Scientist: What surface of the target does this antibody Fv cover?

Colleague: A mostly helical face, with adjoining loops, of large ribosomal subunit protein bL28 from Cytomitobacter. It mixes hydrophobic, polar and charged side chains. Every structure and effect we discuss is predicted, and none comes from measurement.

Scientist: The target sequence is: MRICLVTGHRVQHGHNVSHANNKTKRLFLPNLHSKNVVSEIRKKEIKILISHRGERTMTKYGGFDQFLLNAKNRKLTVDAKEQKRKLQKYLKKQAKKA

The starting Fv, numbered sequentially along each chain, is: VH: QVQLQQSGADLVRPGASVKLSCTASGFDFTKHLMHWVKQRPEQGLEWIGRIVPGDGDTKYAPKFQDKATLTADTSSNTAYLQLSSLTSEDTAVYYCGRGQILSSWGQGTTLTVSS VL: DIVMTQSQKLMSTSVGDRVSITCKASQILDYNLAWYQQKPGQSPKPLIYLIAMRATGVPDRFTGSGSGTDFTLTINNVQSDDLADYFCLQTNSYPFTFGAGTKLELK

This is the structural model for those sequences.
């Protein structure tokens, strides 16, 4: 299943398949694309699936890392929560070196 | 390299308006928040507000809500701070800054409001 | 508004000393606490972000620590070049707010 990492919006498949001769097509597909976002904290490029709305949301938070840290956890997708966990682990590791 | 080049020092009369500029280079201007900060020697640093240059979305500190207007021109990669109804309290150095954590700062613009 | 309090306005120290500058927030902060250095006539320079991450080019004798409402910038082996004002900033909630600053000077 293809899901925008930021917004959780997904492409619906099979809902429009009809057992009649009706030409039921997916009328609108979210424009999801793969993007390499940069985690400025981890200094790492991360490939994510994202919509244009997701990109604007990230920008309003101040970037990928800030979105992960500041968005409410219940609003994060499974993939975003995984990235947040990696980011928090990295931050804890860096704090021990201090 | 990330650069934020601010407009030069300005001397203005009370009651006037002024528009300070901050020209960005070395990054995608539409992908980063732009902030403005006021500094006076005895009052320290005060955050004025921020703009999202791509869509013009703004946030202001309450004390600047009626004083400051933030705009951005994506064709020139320039952020603007307009200050209205100037008084001596507006005499300060004004900085622009890039990103949620203000990781890059302009050199500052000194504004003097002279009666 | 989140109030950031730097109770130490002026600290005197000697080269080679260890100095701790404190900052208290009026509310619990997650990660969004930063430190800046400013010398006369210059714009602020980022030192530390996200409590403990050093900005690019910052020597490892600068360390950040803390959690919740209590945060500390520690300068080990103070150099004469470290004479400056030091500000904390919270970016957890709008409006962003700075501490009033701590001036570090040599004895």
């Amino acid at each position: 299943m293809r899901i925008c990492l930021v917004t959780g919006h997904r492409v619906q498949h099979g809902h429009n398949v009809s057992h009649a001769n009706n030409k039921t097509k997916r009328l609108f597909l979210p424009n999801l694309h793969s993007k390499n976002v940069v985690s400025e904290i981890r200094k790492k490029e991360i490939k994510i699936l994202i919509s244009h709305r997701g990109e604007r949301t990230m920008t309003k938070y101040g970037g990928f890392d800030q979105f992960l840290l500041n968005a409410k956890n219940r609003k994060l997708t499974v993939d975003a929560k995984e990235q947040k966990r990696k980011l928090q682990k990295y931050l804890k590791k860096q704090a021990k070196k201090a | 390299q990330v650069q934020l080049q601010q407009s030069g020092a300005d001397l203005v009369r009370p009651g006037a308006s002024v528009k300070l500029s901050c020209t960005a280079s070395g990054f995608d201007f539409t992908k980063h928040l732009m902030h403005w900060v006021k500094q006076r020697p005895e009052q320290g640093l005060e955050w004025i507000g921020r703009i999202v240059p791509g869509d013009g979305d703004t946030k202001y500190a309450p004390k600047f809500q009626d004083k400051a207007t933030l705009t951005a021109d994506t064709s020139s990669n320039t952020a603007y701070l307009q200050l209205s109804s100037l008084t001596s309290e507006d005499t300060a150095v004004y900085y622009c800054g890039r990103g949620q954590i203000l990781s890059s700062w302009g050199q500052g613009t000194t504004l003097t409001v002279s009666s | 508004d989140i109030v950031m309090t730097q109770s130490q306005k002026l600290m005197s120290t000697s080269v080679g000393d260890r100095v701790s500058i404190t900052c208290k927030a009026s509310q619990i902060l997650d990660y969004n606490l930063a430190w800046y250095q400013q010398k006369p006539g210059q714009s602020p320079k980022p030192l530390i972000y996200l409590i403990a991450m050093r900005a690019t080019g910052v020597p490892d004798r600068f360390t950040g620590s803390g959690s919740g409402t209590d945060f500390t910038l520690t300068i080990n082996n103070v150099q004469s070049d470290d004479l400056a004002d030091y500000f904390c900033l919270q970016t957890n909630s709008y409006p962003f707010t700075f501490g009033a600053g701590t001036k570090l000077e040599l004895k």

Is predicted binding lower or higher after heavy-chain L33E/Q100T?

Colleague: Lower. In the reference, our best design so far, L33 in CDR-H1 rests on target G62, and Q100 in CDR-H3 lies against target Q66. The variant has no reliable placement. Glutamate brings charge to a nonpolar contact and threonine shortens the reach, so either could be responsible.

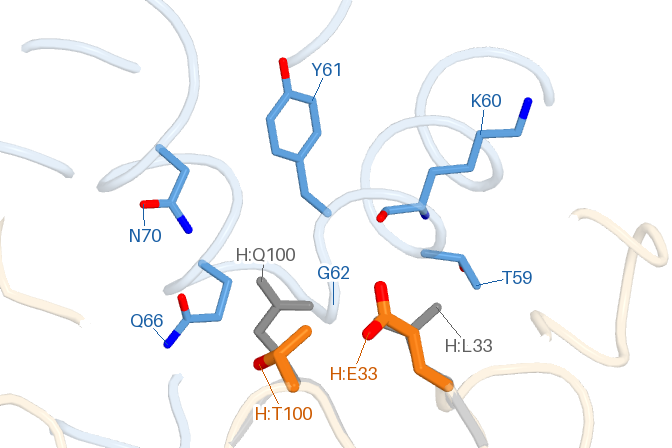
Heavy-chain L33E/Q100T laid onto the earlier pose near target K60, G62 and Q66, with old side chains gray, new ones orange and target residues blue. Only one of the repeated predictions is pictured each time, with dashes for its possible hydrogen bonds; the discussion ignores those that don't recur across predictions.

Scientist: Is light-chain Y31N an upgrade?

Colleague: No, a large predicted downgrade. Y31 in CDR-L1 lies across target L69, Q88 and L91, a helical patch. With asparagine, the pose becomes uncertain. A small polar amide probably makes a poor cover for those leucines.

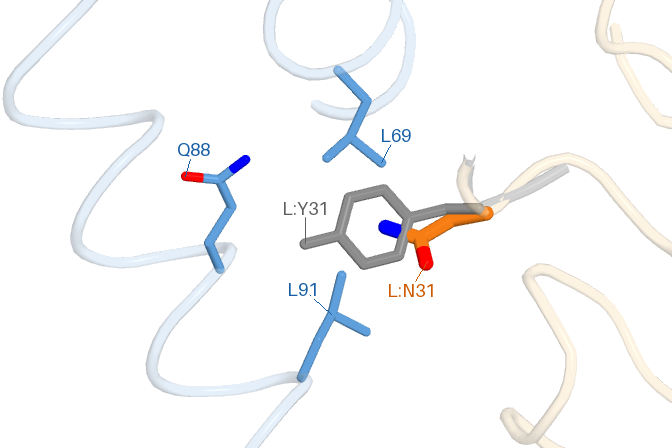
Light-chain Y31N with target L69, Q88 and L91.

Scientist: Does light-chain Y31P confer improved recognition of the target?

Colleague: No, predicted recognition is essentially unaffected. Proline keeps the contact with target L69 but gives up Q88 and L91. The contacts don't explain why that costs so little, though proline's rigidity may help shape the loop.

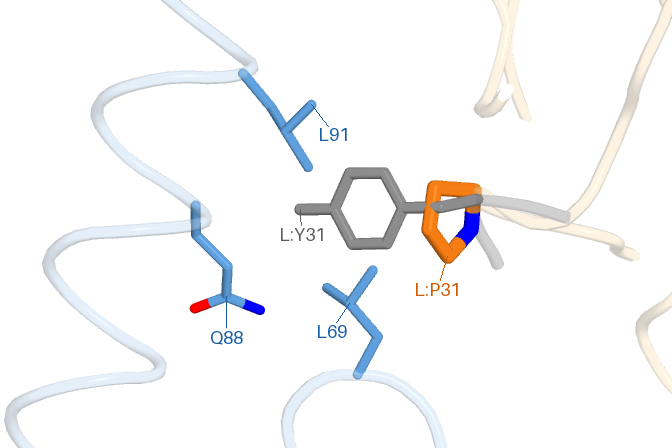
Light-chain Y31P with target L69, Q88 and L91.

Scientist: Is binding lower or higher with heavy-chain D57A and light-chain L50R together?

Colleague: Much lower, as modelled. D57 in CDR-H2 sits against target K60, and L50 in CDR-L2 against target I41 and L69. The variant finds no convincing pose. Alanine removes an acid beside a lysine, while arginine puts charge on a hydrophobic patch, and we can't separate the two.

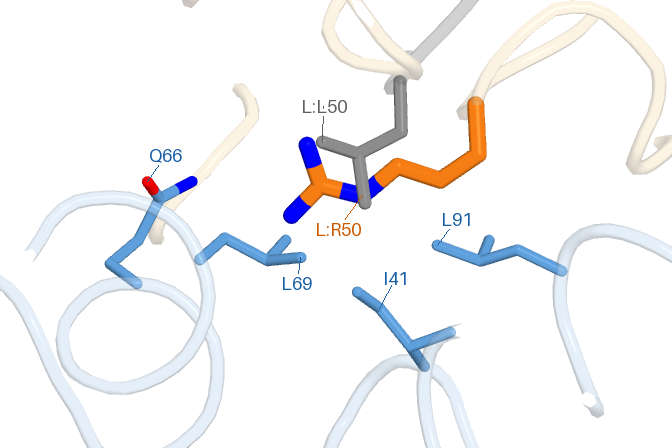
Light-chain L50R with target I41, Q66, L69 and L91.

Scientist: Is light-chain Y31H/M53L an upgrade?

Colleague: No, more of a sidegrade in the predictions. Histidine retains target L69 and hydrogen-bonds to N70, but leaves Q88 and L91. In CDR-L2, leucine keeps methionine's contacts with target L91 and Q94 and adds I41. Gains and losses may balance.

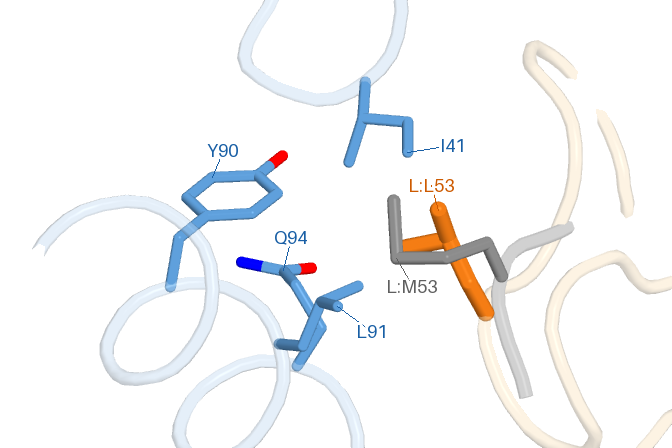
Light-chain M53L with target I41, Y90, L91 and Q94.

Scientist: Does heavy-chain R98Y with light-chain Y31D improve recognition?

Colleague: No, computed recognition worsens greatly, and the complex can't be placed with confidence. R98, at the base of CDR-H3, has no stable target contact, though it might support the loop. Aspartate replaces the ring on target L69 and L91 with a charge. That resembles the asparagine case, but either edit could contribute.

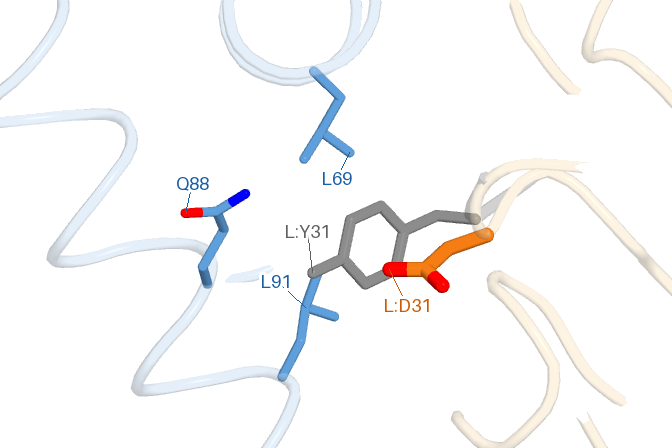
Light-chain Y31D laid onto the earlier pose, with target L69, Q88 and L91.

Scientist: Is binding lower or higher after light-chain N32D?

Colleague: It is predicted to be lower. N32 in CDR-L1 hydrogen-bonds to target N70, and with aspartate the binding geometry is unclear. Aspartate is similar in shape, but it is charged and its side chain can't donate a hydrogen bond. This spot seems to prefer the neutral amide.

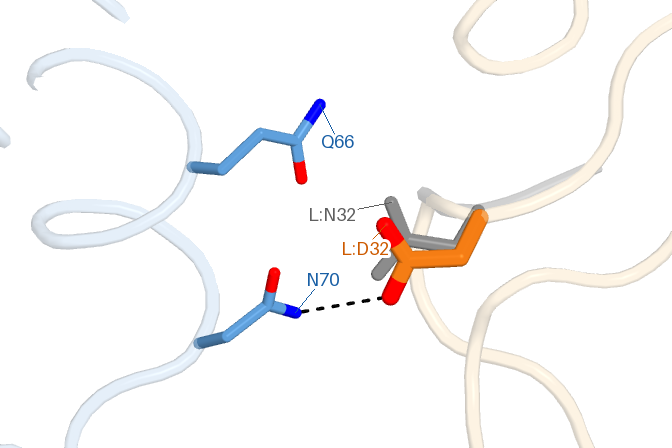
Light-chain N32D with target Q66 and N70.

Scientist: Is heavy-chain V52L with light-chain Y31I an upgrade?

Colleague: No, a large downgrade by prediction. V52 in CDR-H2 presses against target K60, and Y31 covers the leucine patch, but the variant yields no dependable pose. Both new side chains are hydrophobic, so shape may be the issue: leucine could crowd the lysine, or branched isoleucine could sit badly in the ring's place.

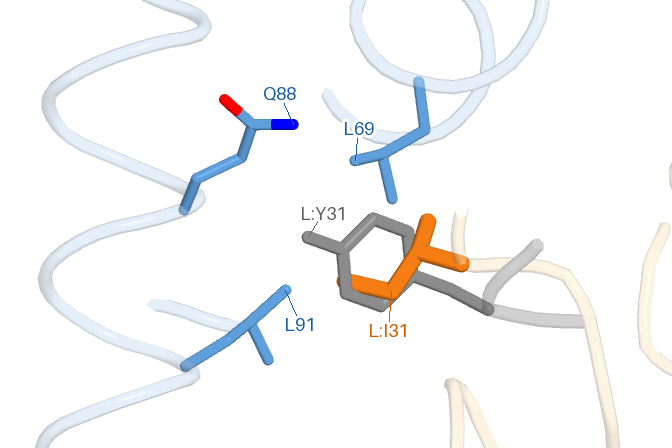
Light-chain Y31I with target L69, Q88 and L91.

Scientist: Does light-chain D30N/Y31F confer improved recognition?

Colleague: Yes, modelled recognition improves, and this becomes the reference. Phenylalanine keeps target Q88 and L91 and trades L69 for K92. N30 brushes target L69, where aspartate had no steady contact. Shedding a hydroxyl and a charge may suit this leucine-rich area, though neither edit can take the credit alone. The gain comes despite heavy-chain K31 losing its salt bridge to target E55.

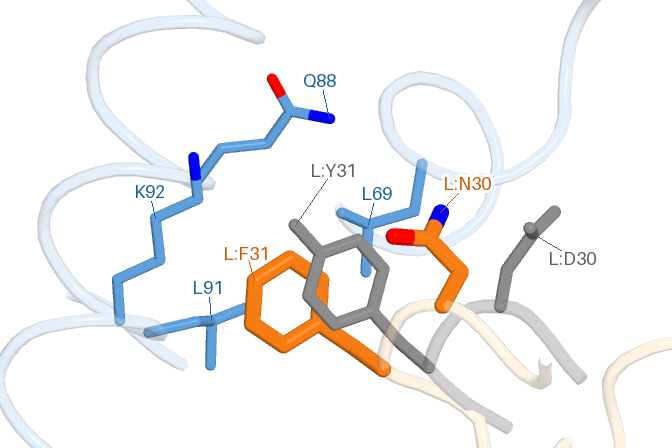
Light-chain D30N/Y31F with target L69, Q88, L91 and K92.

Scientist: Is binding lower or higher after light-chain F31L?

Colleague: Lower, in the predictions. Leucine only grazes target L69 and L91, where the ring lay firmly on Q88, L91 and K92. Light-chain A52 also loses target A95, and light-chain M53 loses target Y90. The salt bridge from heavy-chain K31 to target E55 returns, but apparently can't make up for the looser packing.

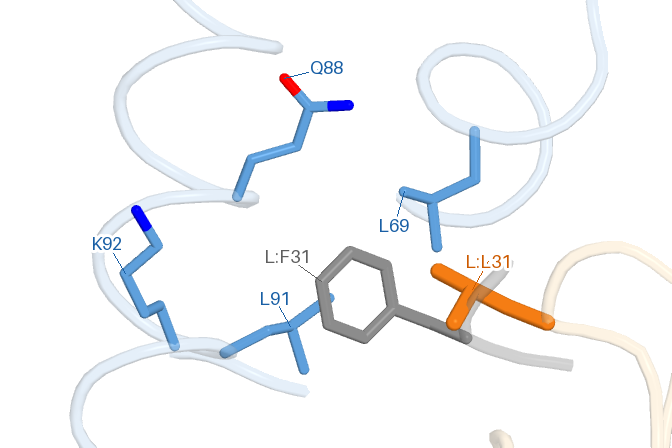
Light-chain F31L with target L69, Q88, L91 and K92.

Scientist: Is light-chain Y49L an upgrade?

Colleague: No, a predicted sidegrade, so the reference stays. This framework tyrosine just reaches target I41, and leucine makes no lasting contact. Light-chain N30 and N32 gain hydrogen bonds to target N70 and Q66, respectively. Meanwhile light-chain L50 loses target L69, and light-chain M53 loses target Y90 and Q94. The exchange seems to even out.

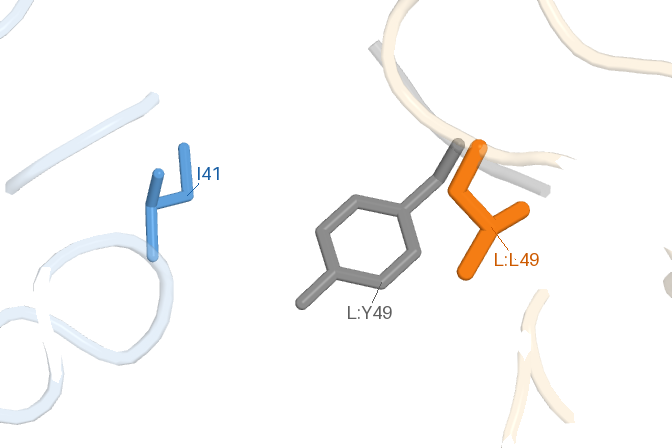
Light-chain Y49L with target I41.

Scientist: Does heavy-chain G99K confer improved recognition?

Colleague: Yes, recognition is expected to improve, and we carry the edit into the reference. Glycine at this CDR-H3 position has no steady hold on the target. Lysine reaches E40 in a target loop and forms a salt bridge, and heavy-chain D57 gains one with target K60. That charge pairing plausibly explains the gain.

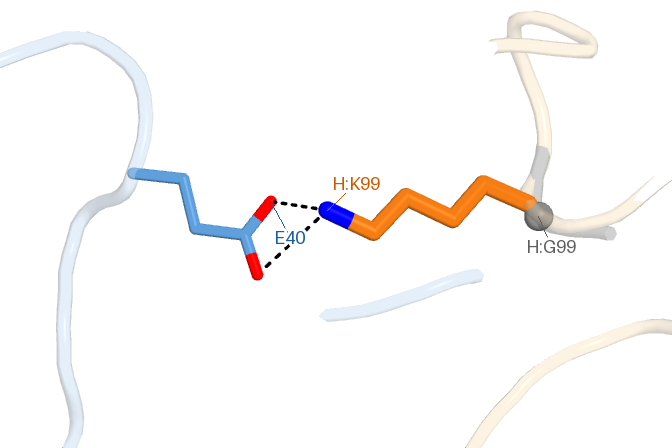
Heavy-chain G99K with target E40.

Scientist: With that lysine in place, is binding lower or higher after light-chain F31L?

Colleague: Far lower, as computed. Again the ring's packing on target Q88, L91 and K92 gives way to glancing contact with L69 and L91. The added salt bridges don't appear to substitute for it. The contacts leave open why the penalty is larger here.

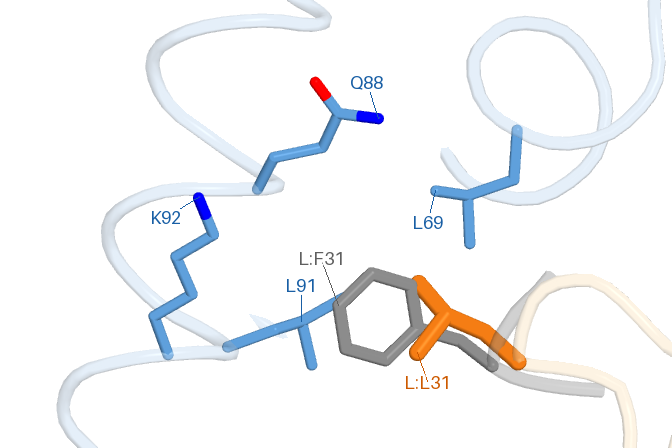
Light-chain F31L with target L69, Q88, L91 and K92.

Scientist: Is heavy-chain I101V an upgrade?

Colleague: No, the predictions make it a sidegrade, and isoleucine stays. Both side chains only skim target Q66 from CDR-H3, so trimming a methyl group probably removes little that matters.

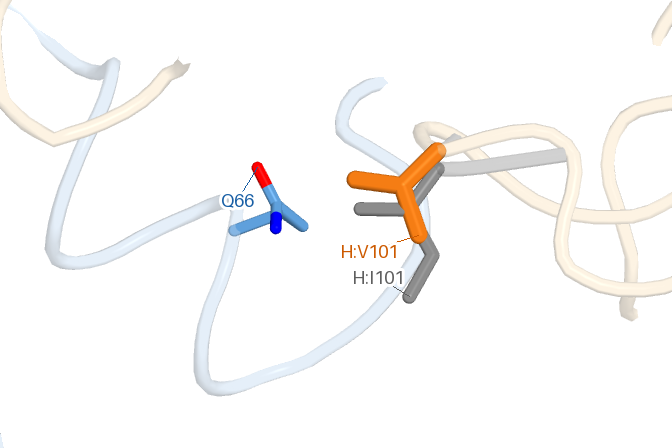
Heavy-chain I101V with target Q66.

Scientist: Does heavy-chain Q100R confer improved recognition?

Colleague: Yes, predicted recognition improves, making this the reference. Arginine keeps glutamine's packing on target Q66, extends it to N70, and hydrogen-bonds to N70 and the backbone of target Y61. Its length and hydrogen-bond donors seem well matched to this polar site, even without an acidic partner.

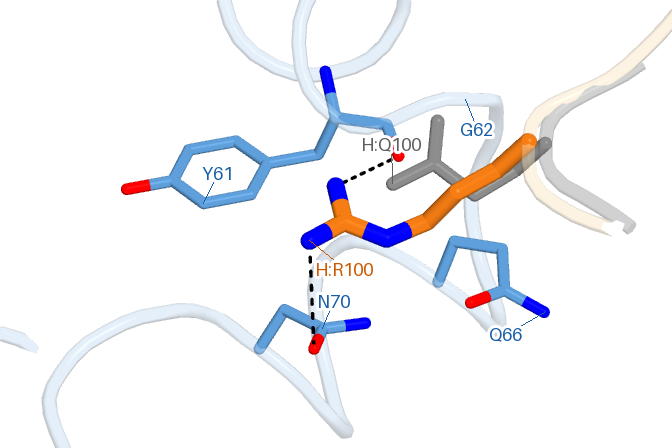
Heavy-chain Q100R with target Y61, G62, Q66 and N70.

Scientist: Which design comes out best overall?

Colleague: The one combining light-chain D30N/Y31F with heavy-chain G99K/Q100R. It is predicted to bind far better than the start, with a confidently modelled interface.

Its sequence is: VH: QVQLQQSGADLVRPGASVKLSCTASGFDFTKHLMHWVKQRPEQGLEWIGRIVPGDGDTKYAPKFQDKATLTADTSSNTAYLQLSSLTSEDTAVYYCGRKRILSSWGQGTTLTVSS VL: DIVMTQSQKLMSTSVGDRVSITCKASQILNFNLAWYQQKPGQSPKPLIYLIAMRATGVPDRFTGSGSGTDFTLTINNVQSDDLADYFCLQTNSYPFTFGAGTKLELK

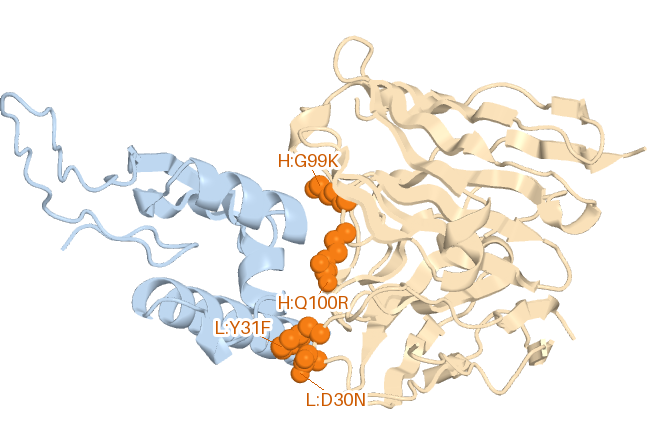
The whole final complex, with the target pale blue, the binder pale orange and side chains that differ from the start as orange spheres.

Scientist: So what does this target want from a binder?

Colleague: The predictions favor nonpolar cover for its hydrophobic patch, with well-placed polar groups alongside. At light-chain 31, they favor phenylalanine against target Q88, L91 and K92, here accompanied by light-chain N30. Proline matches the original tyrosine, so an aromatic ring isn't the only workable shape, but asparagine falls well short of tyrosine, and leucine falls short of phenylalanine. Light-chain L50 and M53 extend the cover over target I41, L69, Y90, L91 and Q94. Light-chain 32 does better with a neutral amide facing target N70 than with an acid.

In CDR-H3, the predictions favor long, basic side chains: heavy-chain K99 for target E40, and R100 for target Q66, N70 and the Y61 backbone. Heavy-chain L33, V52 and D57 gather around target K60, with the aspartate pairing its charge. Light-chain 49 and heavy-chain 101 tolerate the smaller hydrophobic residues tried.

Avoid asparagine or leucine at light-chain 31 and aspartate at light-chain 32. Placing charges on the nonpolar contacts at heavy-chain 33 or light-chain 31 and 50 also looks unfavorable, though that evidence comes only from paired edits.